Side-chain swaps in a minibinder against a Persephonella ribbon-helix-helix protein

Target, a CopG-like ribbon-helix-helix domain-containing protein from Persephonella: MKGKFIYRFDGEILKQIEDFPDYAISNKGFVYRGLKYGLLPDSYKQFRMKTFKNKKGFHTIQLSNRGKKKLFYVHRLVGEYFVENKEGKKYLVHIDGNKDNNSADNLKWVSSIRKEKKLKKTDKRDILTVSINPEVKEKLFEIAEKKGKTVSSMVEELLKRYLEEEE

Starting binder, 77 residues: MPKLEIEMTEEYLREQTAEDLAGRIAYFSKALVYLLERKGKPHYENNVKAIAKSIERMSKLLPEAIEREKKENGENN

Predicted structure:
């Protein structure tokens, strides 16, 4: 675990971020500025920085040092500084699934993120365009008509079964 | 007033420039004056000692950092 310069304010631990000396990451999932010289115990929370969610819901923040800028994932900062990883696992996950909760106790290192065990439920429809053998297409239409289904629904059912078998 | 603990490794302190050490000493000294005006607050003695001890550690290393940087800049040629 990283951290060569540490403030502890009761139950919150702040560790200076490597190569970005004016910033700290806390075990509660907050990023603080103004660390270059020090923070005071009764006012340090004023220096808590705003983070930004990306499209996947992960919190990010851009930090700078002498004109050099780097984008960080907040959960990865917390994991690298506060979550033990003796086995060198690649992935960091939110235990409760809430990506807004970047506290160290809500994070764990895992060897793999199992892809799609269960498809997300959504009202949205999207289009998949494929090129297939015309004879196969014709037979799919015949089968769908016999079953009183659309080809789209039948194909989606088949693809869903295939995905579950590939888990 | 929250309880303050400060930890700086020897490796970290020896990696700091003289400018960074001097700046942090100056700020911690200002923080010390601030804390001394808050006698009676929770953790007063602990917080004063944490700042003072940190100043002492950095002050011991500042001359070494200055001398190291003189050698790196060729000022002793």
């Amino acid at each position: 675990m990283k951290g060569k310069f540490i403030y502890r304010f009761d139950g919150e631990i702040l560790k200076q971020i490597e190569d970005f000396p004016d910033y700290a990451i806390s075990n509660k999932g907050f990023v603080y500025r103004g660390l270059k010289y020090g923070l005071l115990p009764d006012s340090y929370k004023q220096f808590r920085m705003k983070t930004f969610k990306n499209k996947k819901g992960f919190h990010t923040i851009q930090l700078s040092n002498r004109g050099k800028k780097k984008l960080f994932y907040v959960h990865r900062l917390v994991g690298e500084y506060f979550v033990e990883n003796k086995e060198g696992k690649k992935y960091l996950v939110h235990i409760d699934g809430n990506k807004d909760n970047n506290s160290a106790d809500n994070l764990k290192w895992v060897s793999s993120i199992r892809k799609e065990k269960k498809l997300k439920k959504t009202d949205k429809r999207d289009i998949l365009t494929v090129s297939i053998n015309p004879e196969v297409k014709e037979k799919l239409f015949e089968i769908a008509e016999k079953k009183g289904k659309t080809v789209s629904s039948m194909v989606e059912e088949l693809l869903k079964r295939y995905l579950e078998e590939e888990e | 007033m929250p309880k303050l603990e400060i930890e700086m490794t020897e490796e970290y302190l020896r990696e700091q420039t003289a400018e960074d050490l001097a700046g942090r000493i100056a700020y911690f000294s200002k923080a010390l004056v601030y804390l001394l005006e808050r006698k009676g607050k929770p953790h007063y003695e602990n917080n004063v000692k944490a700042i003072a001890k940190s100043i002492e550690r950095m002050s011991k290393l500042l001359p070494e950092a200055i001398e190291r940087e003189k050698k790196e800049n060729g000022e002793n040629n």

The site centres on the target's strand from Phe5 to Phe9, with nearby Gln16 and the helix and loop from Leu35 to Asp42. The binder lays its own strand antiparallel to the target's, while its first two helices cover the neighbouring surface. All structures and effects on binding described here come from computation rather than experiment. Each step is compared with the working design, the best so far, which is initially the starting binder.

The first step puts tyrosine in place of the binder's Glu5 and leucine in place of Glu11. Glu5 pairs through its backbone with target Arg8, and Glu11 forms a salt bridge with target Lys4. What these swaps produce is much weaker predicted binding. No reliable pose emerges. Removing acids beside basic target residues may be responsible, though neither swap is tested alone.

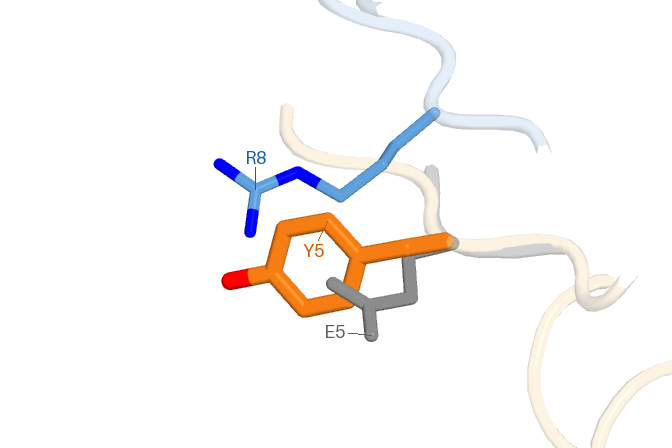
Tyrosine in place of Glu5 near target Arg8, with the old side chain gray, the new one orange and target residues blue. In every panel, a dashed line is a polar contact in that particular model; the text counts only contacts that most of the models share.

Next, isoleucine replaces the binder's Lys3, whose backbone bonds to target Asp10, and histidine replaces Arg24, which touches target Phe5 and hydrogen-bonds to the Lys36 backbone. The pair greatly weakens modelled binding. Ile3 keeps the backbone pairing, but His24 makes no lasting contact, perhaps because it lacks arginine's reach.

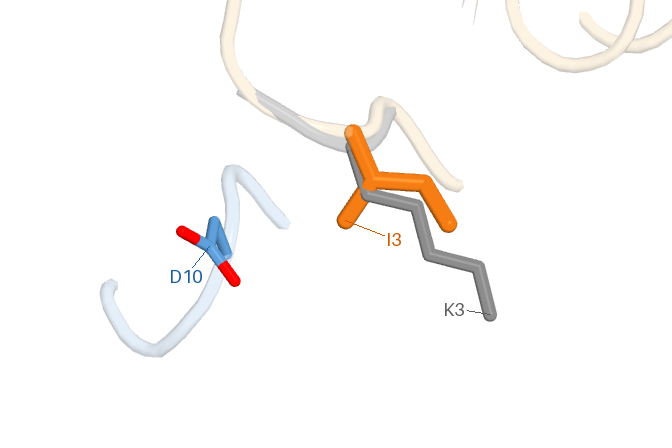
Isoleucine in place of Lys3, with target Asp10.

Leucine then stands in for the binder's Glu5, opposite target Arg8. This change is predicted to hurt binding badly. Leu5 retains the pairing and contact with Arg8, yet the binder loses its hold on target Phe9 through Pro2, Lys36 through Arg24, and Tyr37 through Phe28. Glutamate may suit the arginine's charge even without a modelled salt bridge.

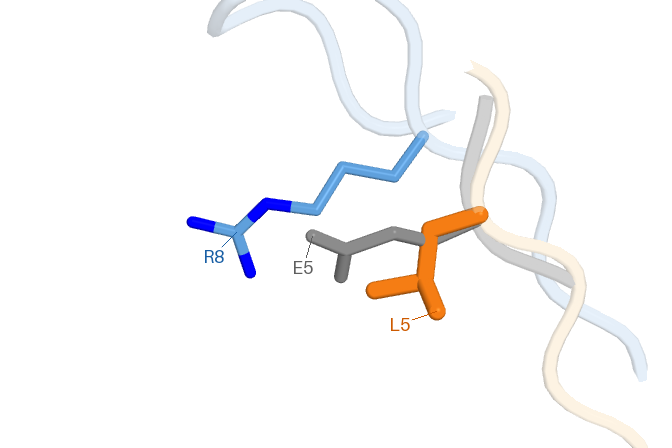
Leucine in place of Glu5, with target Arg8.

Another step puts methionine in place of the binder's Glu7, which pairs with target Ile6 and forms a salt bridge with Arg8, and leucine in place of Ala31, which grazes target Leu40. This variant is expected to bind far more loosely. The salt bridge disappears, Leu31 meets target Gly38 and Leu40, and binder Phe28 shifts from target Tyr37 to Tyr7. Added bulk may unseat the helix, but the two effects cannot be separated.

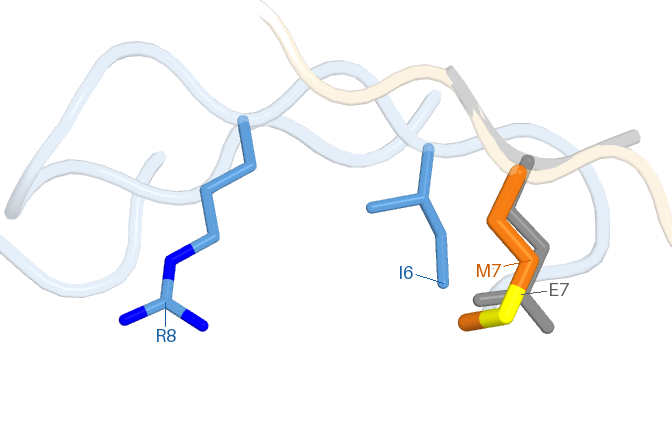
Methionine in place of Glu7, with target Ile6 and Arg8.

Valine replaces the binder's Met1, which rests on target Pro41, while tryptophan replaces Arg24, beside target Phe5 and Lys36. The computed result is weaker binding. Val1 moves to target Asp42. Trp24 touches target Phe5, Leu35 and Lys36 but lacks the hydrogen bond, which its bulk may not make up for.

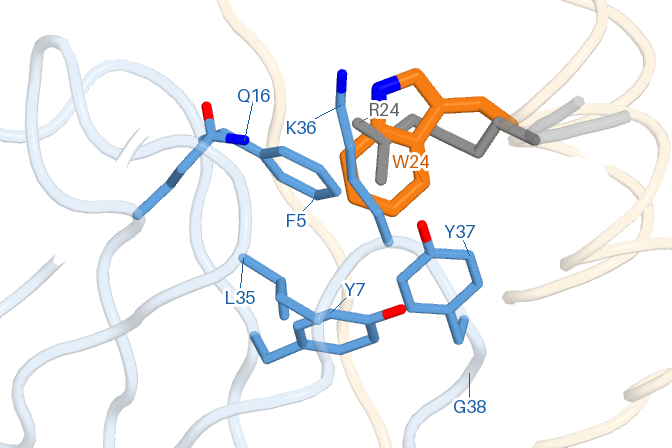
Tryptophan in place of Arg24, with target residues including Phe5, Leu35 and Lys36.

In the binder's strand, valine replaces Ile6, which lies against target Tyr7, and arginine replaces Glu7, the partner of target Arg8. Together they sharply weaken predicted binding. The model finds no dependable pose, leaving open whether reduced packing, the bulky cation or both are responsible.

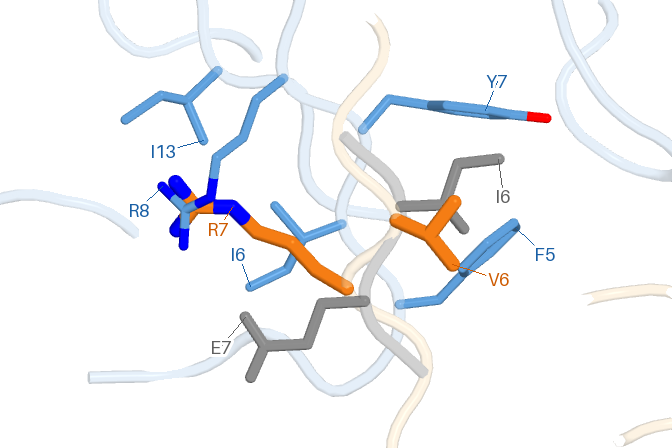
Valine in place of Ile6 and arginine in place of Glu7, overlaid on the earlier pose, with target Phe5, Ile6, Tyr7, Arg8 and Ile13.

Aspartate takes the place of the binder's Tyr12, which touches target Lys4 and Phe5 and hydrogen-bonds to Gln16. The change hurts computed binding severely. The binder has no well-defined placement, plausibly because a short acid cannot cover the surface that the ring did.

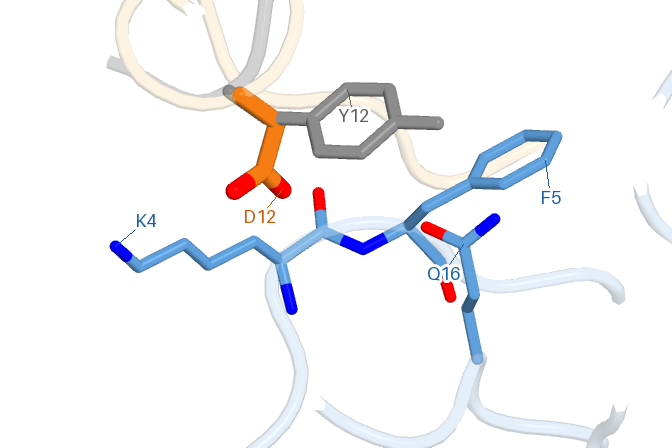
Aspartate in place of Tyr12, overlaid on the earlier pose, with target Lys4, Phe5 and Gln16.

Glutamate replaces the binder's Tyr34, which lies against target Leu40 and hydrogen-bonds to Asp42. This binder is predicted to hold the target more loosely. Glu34 still touches Leu40 but loses Asp42, which instead forms a salt bridge with binder Arg38. An acid probably makes a poor neighbour for Asp42, whereas tyrosine can donate a hydrogen bond to it.

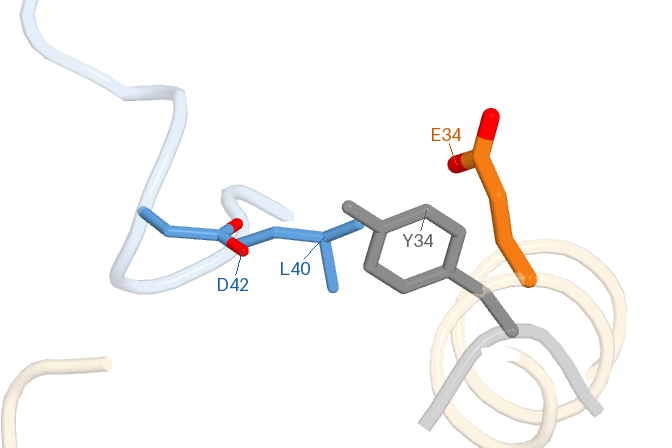
Glutamate in place of Tyr34, with target Leu40 and Asp42.

Tyrosine goes in place of Ile51, a residue of the binder's third helix with no persistent target contact. What this swap produces is tighter modelled binding, and it enters the working design. Tyr51 rests against target Gly38 and hydrogen-bonds to Tyr7 and the Leu39 backbone. The longer, hydroxyl-tipped side chain apparently reaches polar groups that isoleucine cannot engage.

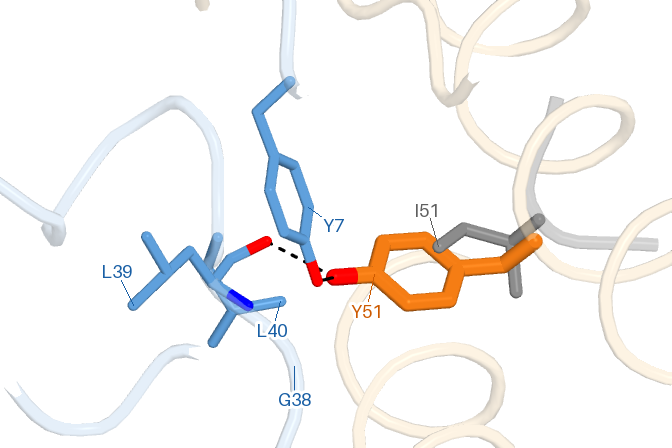
Tyrosine in place of Ile51, with target Tyr7, Gly38, Leu39 and Leu40.

Asparagine is then tried in place of the binder's Tyr12, beside target Lys4, Phe5 and Gln16. It greatly weakens predicted binding. Asn12 keeps the hydrogen bond to Gln16 but loses the ring's packing, and binder Arg24 leaves target Phe5. As with aspartate, a small polar group seems insufficient here.

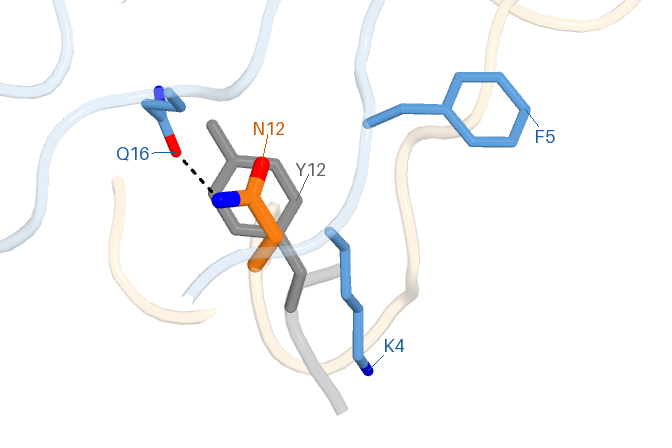
Asparagine in place of Tyr12, with target Lys4, Phe5 and Gln16.

Leucine replaces the binder's Phe28, which covers target Gly38. The change is expected to hurt binding greatly. Leu28 only brushes target Tyr7. Glycine leaves its backbone exposed, and a flat ring probably fits there better than a shorter, branched chain.

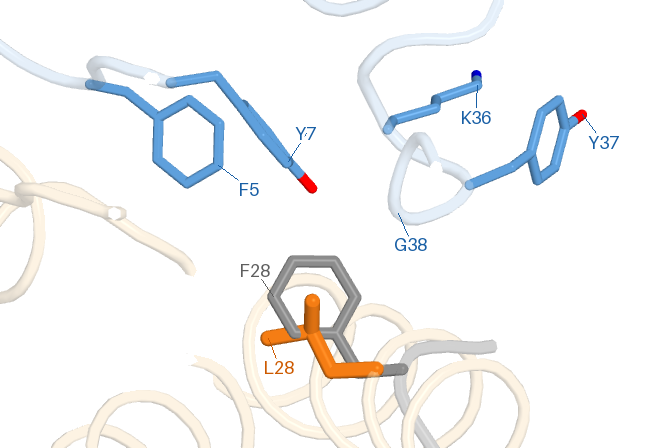
Leucine in place of Phe28, with target Phe5, Tyr7, Lys36, Tyr37 and Gly38.

Arginine replaces the binder's Met1, on target Pro41, and histidine replaces Tyr27, on target Tyr37. This variant binds far more loosely in the model. His27 keeps its contact, but Arg1 gives up Pro41 and scarcely reaches target Asp10, while binder Tyr34 loses target Asp42. That end of the interface may loosen, although neither swap can be singled out.

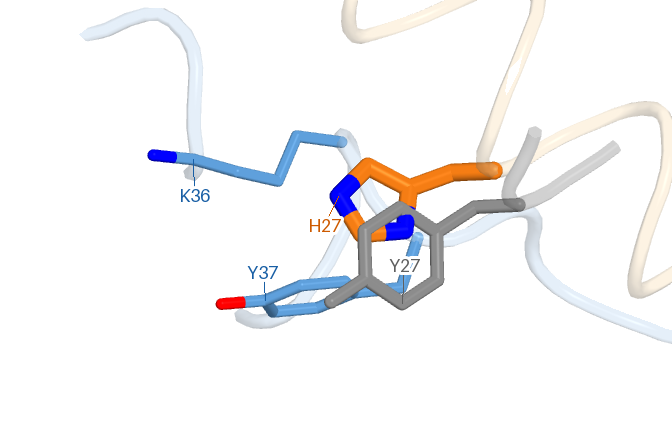
Histidine in place of Tyr27, with target Lys36 and Tyr37.

Histidine replaces the binder's Leu4, nestled among target Tyr7, Phe9 and Pro41, and serine replaces Arg24, beside target Phe5 and Lys36. The predicted result is much weaker binding. His4 keeps the same neighbours, Ser24 hardly reaches Lys36, and binder Tyr12 loses its bond to target Gln16. A polar ring in a hydrophobic pocket and the shorter reach of serine could each contribute.

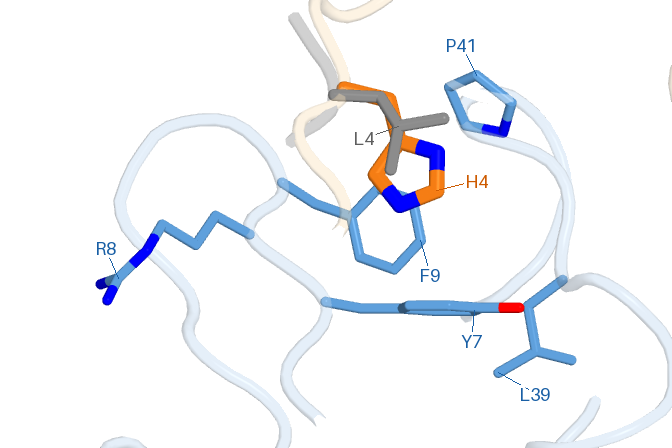
Histidine in place of Leu4, with target Tyr7, Arg8, Phe9, Leu39 and Pro41.

Lysine goes in place of the binder's Glu7, which contacts target Ile6 and Arg8. It leaves computed binding about as it is and is not kept. Only the backbone pairing with Ile6 remains. The salt bridge thus seems dispensable, so its loss alone probably does not explain the earlier methionine and arginine variants.

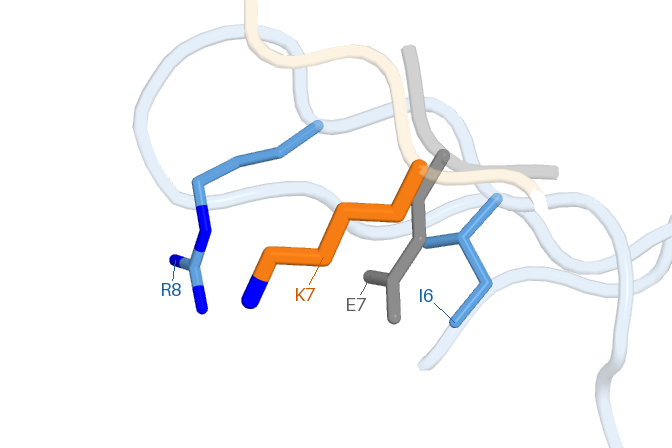
Lysine in place of Glu7, with target Ile6 and Arg8.

Asparagine replaces the binder's Glu15, which forms a salt bridge with target Lys4, and isoleucine replaces Gly23, which has no stable target contact. The change helps predicted binding, and both swaps join the working design. Neither new residue steadily touches the target, so contacts do not explain the gain. Replacing glycine might steady the second helix, but that swap is not tested alone.

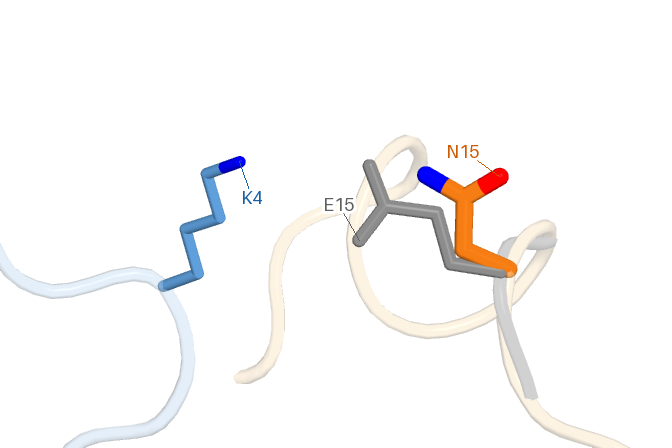
Asparagine in place of Glu15, with target Lys4.

Tryptophan replaces the binder's Tyr12, against target Lys4, Phe5 and Gln16, and phenylalanine replaces Leu61, which makes no lasting target contact. This variant is predicted to bind more tightly, and both swaps are kept. Trp12 preserves the packing and the hydrogen bond to Gln16, while Phe61 stays off the interface. Binder Thr9 gains a bond to the target Lys4 backbone, though binder Lys3 loses its pairing with target Asp10. A large aromatic ring seems to suit position 12, but Phe61 may share the credit.

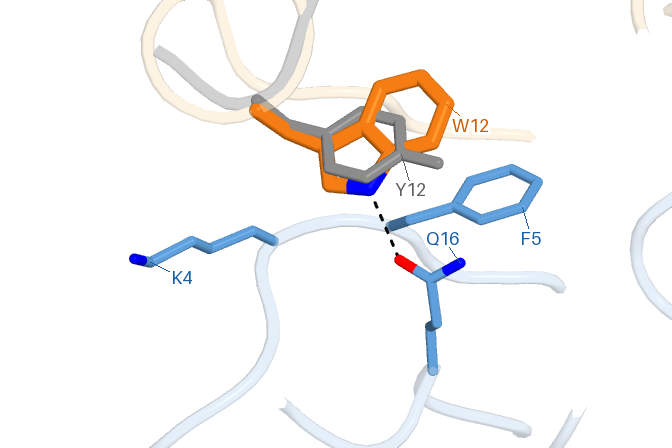
Tryptophan in place of Tyr12, with target Lys4, Phe5 and Gln16.

The best design overall carries Trp12, Asn15, Ile23, Tyr51 and Phe61. Its interface is modelled with confidence, and its predicted binding is far better than that of the starting binder.

Final binder: MPKLEIEMTEEWLRNQTAEDLAIRIAYFSKALVYLLERKGKPHYENNVKAYAKSIERMSKFLPEAIEREKKENGENN

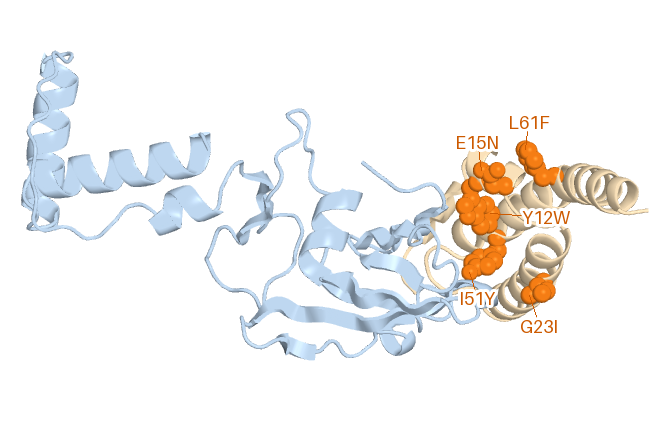
The final complex, with the target pale blue, the binder pale orange and side chains that differ from the start as orange spheres.

The predictions favor a binder that pairs with the target's strand through positions 5, 7 and 9, keeping glutamate at 5 opposite target Arg8, while position 7 tolerates lysine. Aromatic side chains carry much of the rest: a large ring at 12 against target Lys4, Phe5 and Gln16, phenylalanine at 28 over Gly38, tyrosine at 34 beside Leu40 and Asp42, and tyrosine at 51 reaching Tyr7 and the Leu39 backbone. Combined swaps suggest, less firmly, keeping the binder's Met1, Leu4 and Ile6 on the hydrophobic surface of target Tyr7, Phe9 and Pro41, along with Glu11, Arg24, Tyr27 and the small Ala31. The predictions disfavor leucine at 5 or 28, small polar residues at 12, and an acid at 34.